# Reviewing a nanobody interface with Legionella YncA

The site on the Legionella N-acyltransferase YncA poses a mixed chemical problem. It combines a strand's backbone, hydrophobic side chains, a glycine-rich loop and helices bearing both charges, and a binder must make up for the water it strips from any polar groups there. All structures and binding outcomes here are computed predictions, and none comes from an assay.

Target sequence: MLDFKLREATLQDWPQILSIYNYYIVNTVFNFELQTYCLSSRAAWFENFQEGSPYQLLIIVDKQNTVIGYAATTPFNPVTGYHTSFNVSVYCHPEFIGLGLGTHLLNELIERNTYSSMAHRLYAGITIPNDSSMNLFQKFNFVKVAHFTDVGYKFDRYWDVVWFERCI

Starting nanobody: QLQLVESGGGLVQAGGSLRLSCTASGRADFMGWFRQGPGKEREFVARIDVSDGSTYYADSVKGRFTISRDNAKNTLYLQMNSLKSEDTAVYYCAALYTVNGTRYRLSLSWGKGTRVTVSS

Co-folded model of the target and the binder:
């Protein structure tokens, strides 16, 4: 039996969160990053989660503080008129896929954004095919609002991305 | 702690069928099957969301395996059809659940496993 805790990430968790992201950069089209990051090259992304920020970085950890999944809200777009629209991302450690951890992460992320009233809209871009991610976001009342054909290029081919939207 | 008791493993010829069962001692949020073949790492097979019955399958078993649950008996099933030698593994039932009504504490329970051998 394994016990996990869901909590906000701290500085000590950042290397493991980055390691999860880099795994997905190298092995999937769930994002269109083409090169992995180190902590210094990813620093701007982690700065979204400083004290007082409206953005959140949630993790599930085991008793040894091994990060087994994370979810985040980040700016949808850096142009300041979009400040009430947040992007949502959810990633599970590859050894812990299939357990429903993403559901617990997304549920808590949405609950916190509902209470805070900082976000007006939430968005998720999903490379297709990806039935697991599409089912996850639909379960939480996200609705498909866009389909971009051949918008990403990775692994020597083009990929479509669909966008899901949730009202807060 | 949630207890999981598996049954239904055995020897079966390629192309055959087998049904695994897993009885849980209480409610889970998610239940699923994982397997570990000889010399391989444990891998995901199928899961079900207890709240709404939605299912998800690994690509290697889509169309051949069906996961289902009997809510009244707290019993999870895996119907395995068109079995192949590569399906030979120990199959583990797993359950993820919230602890003591708090959404911040989760537990993962595993069964002891049931052996499936697919002969050619």
């Amino acid at each position: 039996m394994l016990d996990f805790k869901l909590r906000e990430a701290t500085l000590q968790d950042w290397p493991q969160i980055l390691s999860i992201y880099n795994y997905y950069i190298v092995n999937t089209v769930f994002n269109f990053e083409l090169q992995t990051y180190c902590l210094s090259s990813r620093a701007a992304w982690f700065e979204n989660f400083q004290e007082g920020s409206p953005y959140q970085l949630l993790i599930i950890v085991d008793k040894q503080n091994t990060v087994i999944g994370y979810a985040a809200t980040t700016p949808f777009n850096p142009v300041t008129g979009y400040h009430t629209s947040f992007n949502v991302s959810v990633y599970c450690h590859p050894e812990f896929i299939g357990l429903g951890l993403g559901t617990h992460l997304l549920n808590e992320l949405i609950e916190r954004n509902t209470y805070s009233s900082m976000a007006h809209r939430l968005y998720a871009g999903i490379t297709i095919p990806n039935d697991s991610s599409m089912n996850l976001f639909q379960k939480f009342n996200f609705v498909k609002v866009a389909h971009f054909t051949d918008v990403g290029y990775k692994f020597d081919r083009y990929w479509d991305v669909v966008w899901f939207e949730r009202c807060i | 702690q949630l207890q999981l008791v598996e049954s239904g493993g055995g020897l079966v010829q390629a192309g055959g069928s087998l049904r695994l069962s897993c009885t849980a001692s209480g409610r889970a949020d998610f239940m699923g099957w994982f397997r570990q073949g000889p010399g391989k790492e444990r891998e995901f097979v199928a899961r079900i969301d207890v709240s709404d019955g939605s299912t998800y399958y690994a690509d290697s078993v889509k169309g051949r395996f069906t996961i289902s649950r009997d809510n009244a008996k707290n019993t999870l099933y895996l119907q395995m059809n068109s079995l192949k030698s590569e399906d030979t593994a120990v199959y583990y039932c797993a359950a993820l659940y919230t602890v003591n009504g708090t959404r911040y504490r989760l537990s993962l329970s595993w069964g002891k496993g049931t052996r499936v051998t697919v002969s050619s």

Numbering runs sequentially along each chain, without an antibody scheme. Each step applies one or more swaps to the reference, meaning the best design so far.

## Step 1: T98K+S109W

Binder T98 only grazes target H104, as binder S109 does target M1. In summary, T98K+S109W is predicted to be a neutral change, and the starting design remains the reference.

K98 now rests against target H104 and W109 against target M1, while binder Q1 loses its contact with M1. The tryptophan may simply trade one contact for another.

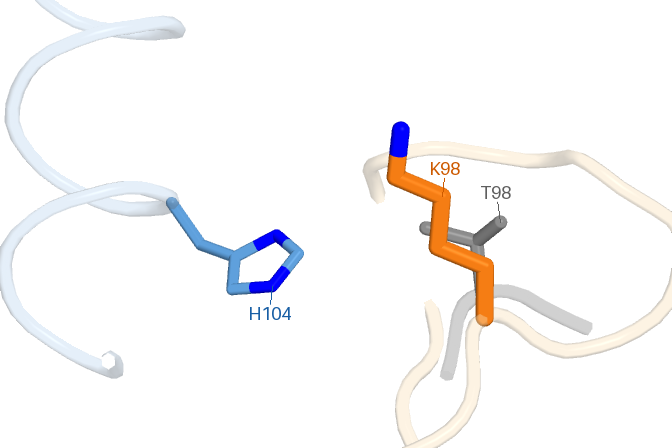
T98K beside target H104, with the old side chain gray, the new one orange and the target's residues blue. In every panel, a dashed line is a polar contact in that particular model; the text goes by what most predictions agree on, which may be fewer bonds.

## Step 2: V99I+L106F

Binder V99 has no lasting contact with the target. L106 forms a backbone hydrogen bond with target F4 and lies against F4 and H104. Judged against the reference, the variant's modelled hold is looser, so neither swap is kept.

F106 retains those contacts and also reaches target L6 and I60, while I99 finds no partner. The ring may fit awkwardly despite touching more residues, though either swap could be responsible.

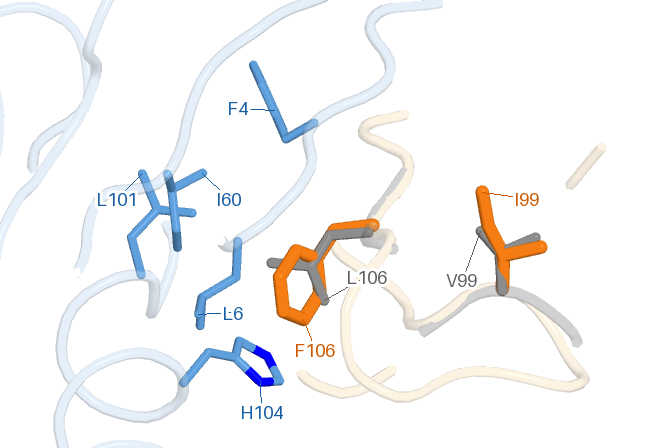
V99I+L106F with target F4, L6, I60, L101 and H104.

## Step 3: S107Y

Binder S107 hydrogen-bonds to target D3. The S107Y variant is predicted to bind far less tightly than the reference and is dropped.

No reliable binding geometry emerges. Plausibly, the much longer tyrosine cannot place its hydroxyl where serine does.

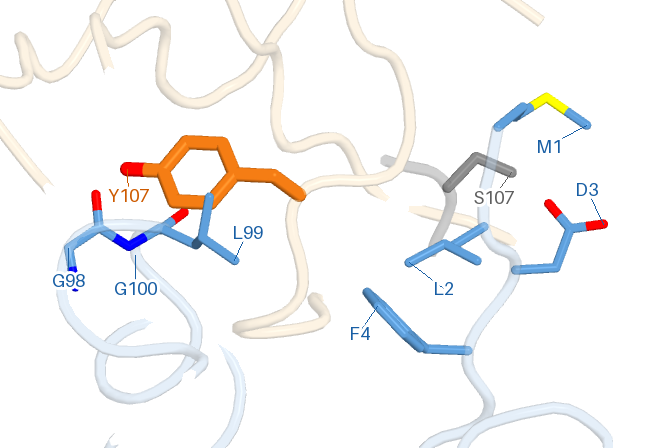
S107Y overlaid on the reference pose, with target M1 to F4 and G98 to G100.

## Step 4: D29L

Binder D29 sits against target H104. The D29L variant's affinity is estimated to be higher than that of the reference, which it replaces.

L29 only brushes target H104, but binder F34 gains contact with target G98, and binder R47 hydrogen-bonds to the G98 backbone and meets target L99. Leucine's own contacts do not explain the gain. Removing a charge that is costly to shield from water may help the binder settle against the loop.

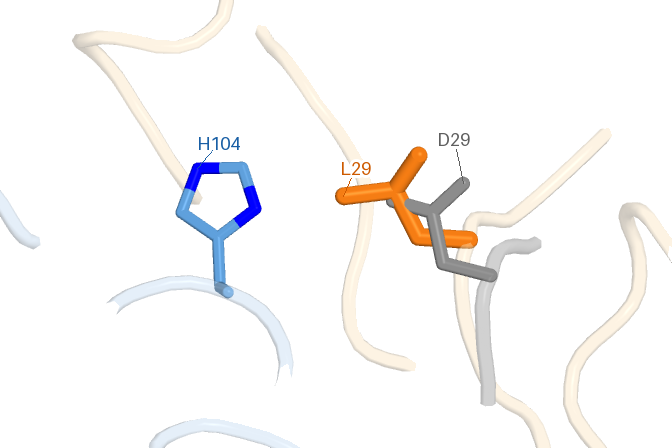
D29L beside target H104.

## Step 5: D49I+L96I

Binder D49 forms a salt bridge with target K139, and binder L96 nestles against target F4 and L101. D49I+L96I is expected to weaken the complex greatly and is not retained.

The variant cannot be placed on the target with confidence. The lost charge pair, a poor fit for isoleucine's branch near the backbone, or both could be the cause.

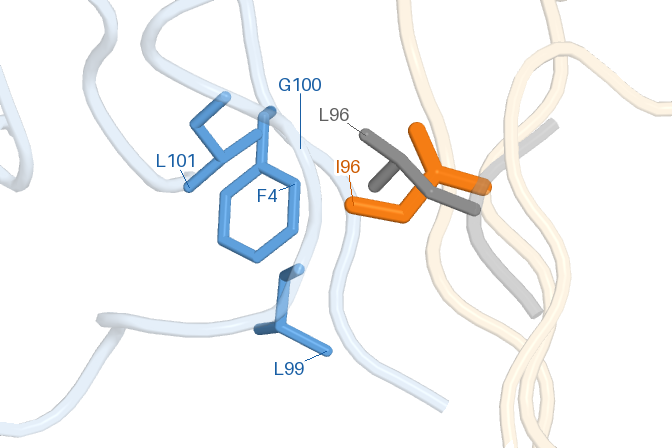
L96I with target F4, L99, G100 and L101.

## Step 6: L108H

Binder L108 pairs its backbone with target L2 and touches the hydrophobic L2, F4 and L99. The prediction marks L108H as strongly affinity-lowering, so leucine stays.

The bound arrangement is too uncertain to assign contacts. Histidine's polar ring probably suits this oily patch poorly, since these side chains offer its nitrogens no hydrogen bonds.

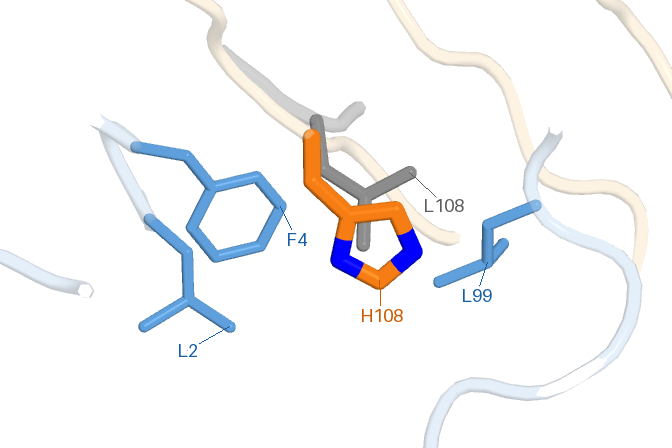
L108H with target L2, F4 and L99.

## Step 7: L106I+L108Y

Both binder leucines bond to the target's backbone and touch its F4. L106 also meets target H104, and L108 meets target L2 and L99. The pair amounts to a large predicted setback, and the reference stands.

The backbone bonds survive and I106 adds target I60, but Y108 packs only against target L99. Binder L96 loses target F4, and binder R47 loses packing against the loop. Backbone pairing seems insufficient when the surrounding side chains fit less well.

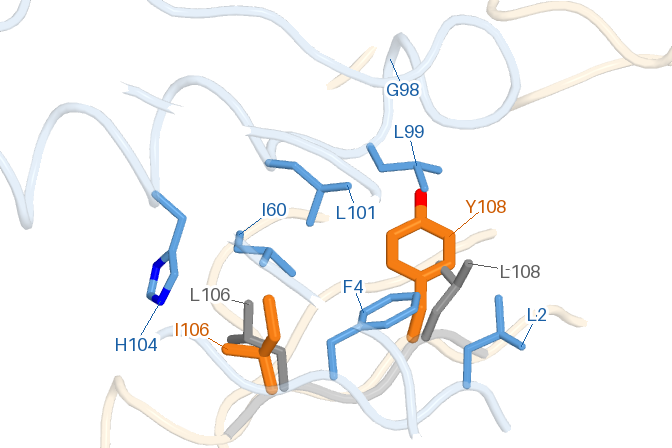
L106I+L108Y with target L2, F4, I60, G98, L99, L101 and H104.

## Step 8: Y56K+L106P

Binder Y56 skims target N135, L136 and K139, while L106 bonds to the backbone of target F4 and contacts F4 and H104. The variant's computed hold is much looser than the reference's, and both swaps are discarded.

No dependable pose results. Proline lacks a backbone NH and likely disrupts strand pairing, although its effect cannot be separated from the lysine's.

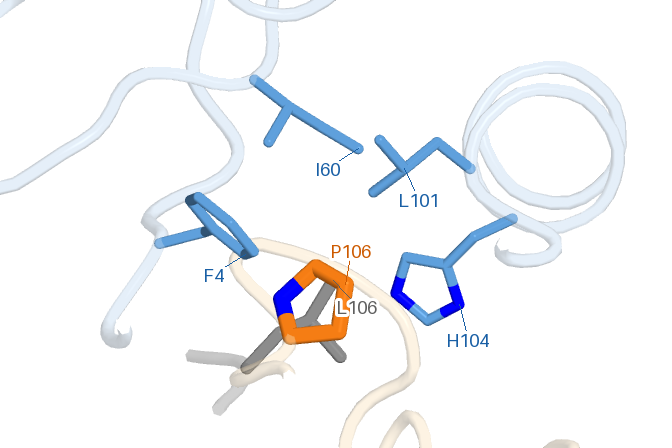
L106P overlaid on the reference pose, with target F4, I60, L101 and H104.

## Step 9: D49S+R105D

Binder D49 pairs with target K139, and binder R105 lies against target K5, another positive residue. The D49S+R105D variant is predicted to bind more tightly and becomes the reference.

S49 has no stable partner, whereas D105 forms a salt bridge with target K5 and touches L2. The hydrogen bonds shift too: binder L106 and S107 gain bonds to the backbones of target D3 and M1 respectively, as L108 loses its bond to target L2. Binder V99 now reaches that leucine. Turning repulsion into attraction at K5 is a likely benefit, but this step alone cannot apportion credit.

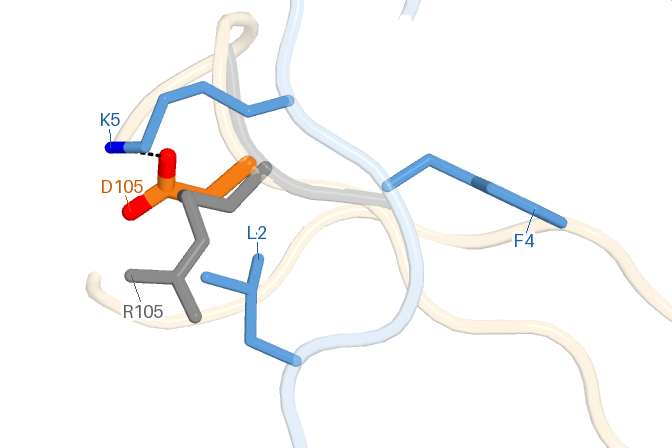
R105D with target L2, F4 and K5.

## Step 10: F30V+D105E

Binder F30 covers target G100 and T103, while D105 engages target L2 and K5. The variant's affinity is estimated to be far below that of the reference, so it is set aside.

V30 makes only glancing contact with target L99, and E105 with target F4 and K5, leaving no salt bridge there. Valine may be too small to cover the loop, and glutamate too long to position the same charge. Neither effect is isolated.

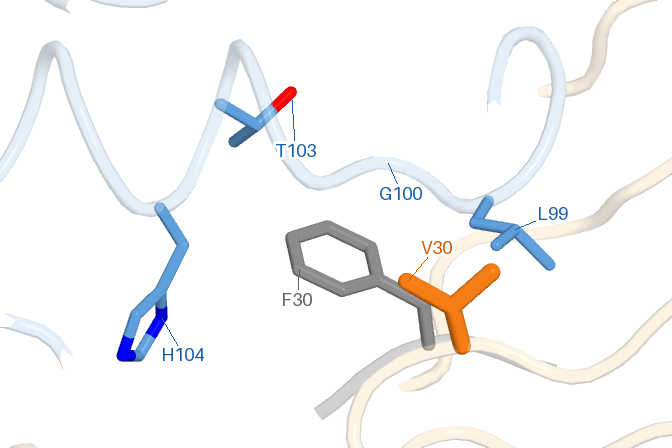
F30V with target L99, G100, T103 and H104.

## Step 11: S107Y

In the current reference, binder S107 hydrogen-bonds to both target D3 and the backbone of target M1. Here S107Y is expected to weaken the complex, and serine is retained.

Y107 leans on target M1 and L2 but makes neither bond. The penalty is milder than in step 3, yet both backgrounds suggest that a small hydrogen-bonding side chain is worth more here than aromatic bulk.

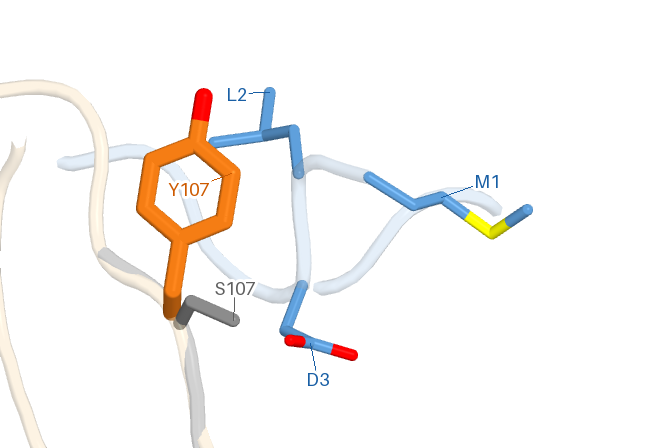
S107Y with target M1, L2 and D3.

## Step 12: F30L+L106W

Binder F30 contacts target G100 and T103. L106 pairs with the backbone of target D3 and F4 and packs against F4 and H104. F30L+L106W is classed as sharply lowering predicted affinity and goes no further.

L30 scarcely reaches the loop. W106 adds target L6 and I60 but loses the D3 bond, and binder F34, R47 and L96 each give up some packing. An oversized ring may displace its neighbours, or the smaller residue at 30 may leave them unsupported.

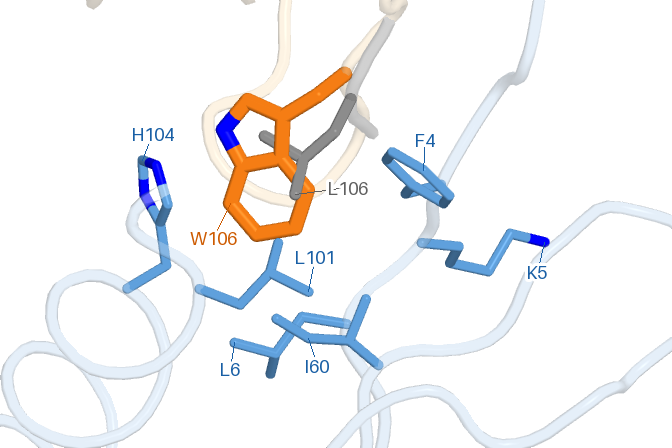
L106W with target F4, K5, L6, I60, L101 and H104.

## Step 13: S49D

Binder S49 has no persistent target contact, and this swap restores the starting aspartate. S49D is a predicted improvement and gives the new reference.

The salt bridge with target K139 returns, which probably explains the gain. The design now differs from the step 4 reference only by R105D, so that swap evidently carries step 9 despite a cost from D49S.

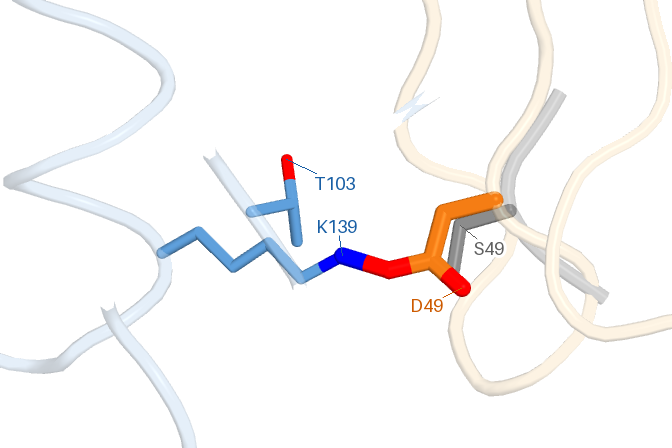
S49D with target T103 and K139.

## Step 14: Y104R+D105Y

Binder Y104 pairs with the backbone of target L6, rests on L6 and E108, and hydrogen-bonds to E108. Binder D105 bridges to target K5 and touches L2. Against the reference, the variant's modelled grip is far looser, and it is not adopted.

R104 keeps only the backbone bond, forming no salt bridge with target E108. Y105 touches target L2 and K5 without a complementary charge. Losses at either position could account for the drop.

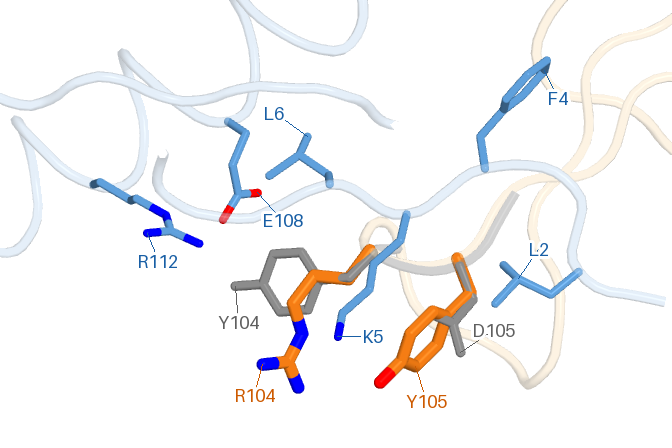
Y104R+D105Y with target L2, F4, K5, L6, E108 and R112.

## Step 15: R47F

Binder R47 lies along target L99 and G100 and hydrogen-bonds to T103. The R47F variant is predicted to bind much less tightly than the reference, so arginine remains.

The nanobody adopts a different pose, with F47 against target L11, P15 and L39. Phenylalanine cannot supply arginine's hydrogen bond, which may help hold the binder at the original site.

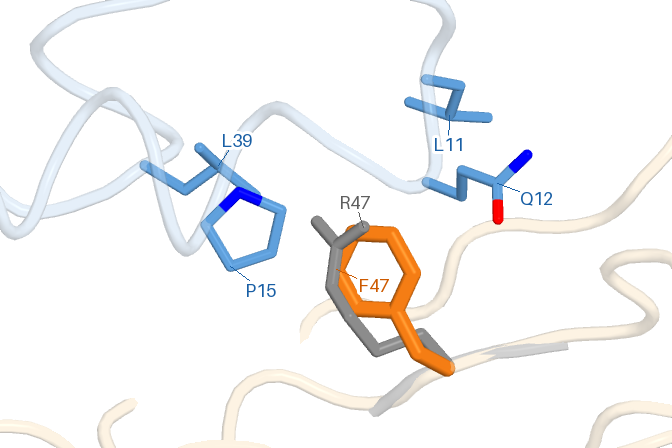
R47F with target L11, Q12, P15 and L39, the reference binder overlaid on the variant's pose.

## The resulting design

The best design is the step 13 variant, which carries D29L+R105D relative to the start. Its predicted binding is far better than the start's, and its interface is modelled with confidence.

Final sequence: QLQLVESGGGLVQAGGSLRLSCTASGRALFMGWFRQGPGKEREFVARIDVSDGSTYYADSVKGRFTISRDNAKNTLYLQMNSLKSEDTAVYYCAALYTVNGTRYDLSLSWGKGTRVTVSS

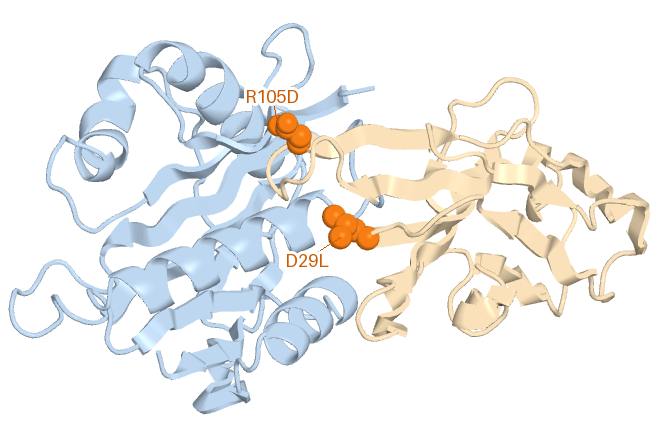
The whole final complex, with the target pale blue, the binder pale orange and the side chains changed by D29L+R105D as orange spheres.

## What this target wants

The predictions favor a binder whose residues 104 to 108 run along the target's N-terminal strand, with side chains matched to each neighbour. Y104 supplies a ring and a hydrogen bond to target E108, D105 a short acid for target K5, and S107 a small hydroxyl for target D3. Leucines at 96, 106 and 108 cluster around target F4.

Elsewhere, they favor an aromatic F30 and a hydrogen-bonding R47 near target G100 and T103, an acid at 49 facing target K139, and leucine over aspartate at 29. The preferences at 30, 96, 104 and 106 are less certain because they rest on paired swaps.

The predictions argue against bulk at 107, histidine at 108 and phenylalanine at 47, and more tentatively against larger rings or proline at 106 and smaller residues at 30. Extra contact alone is a poor guide here: the favored designs match charges while preserving strand pairing and hydrophobic fit.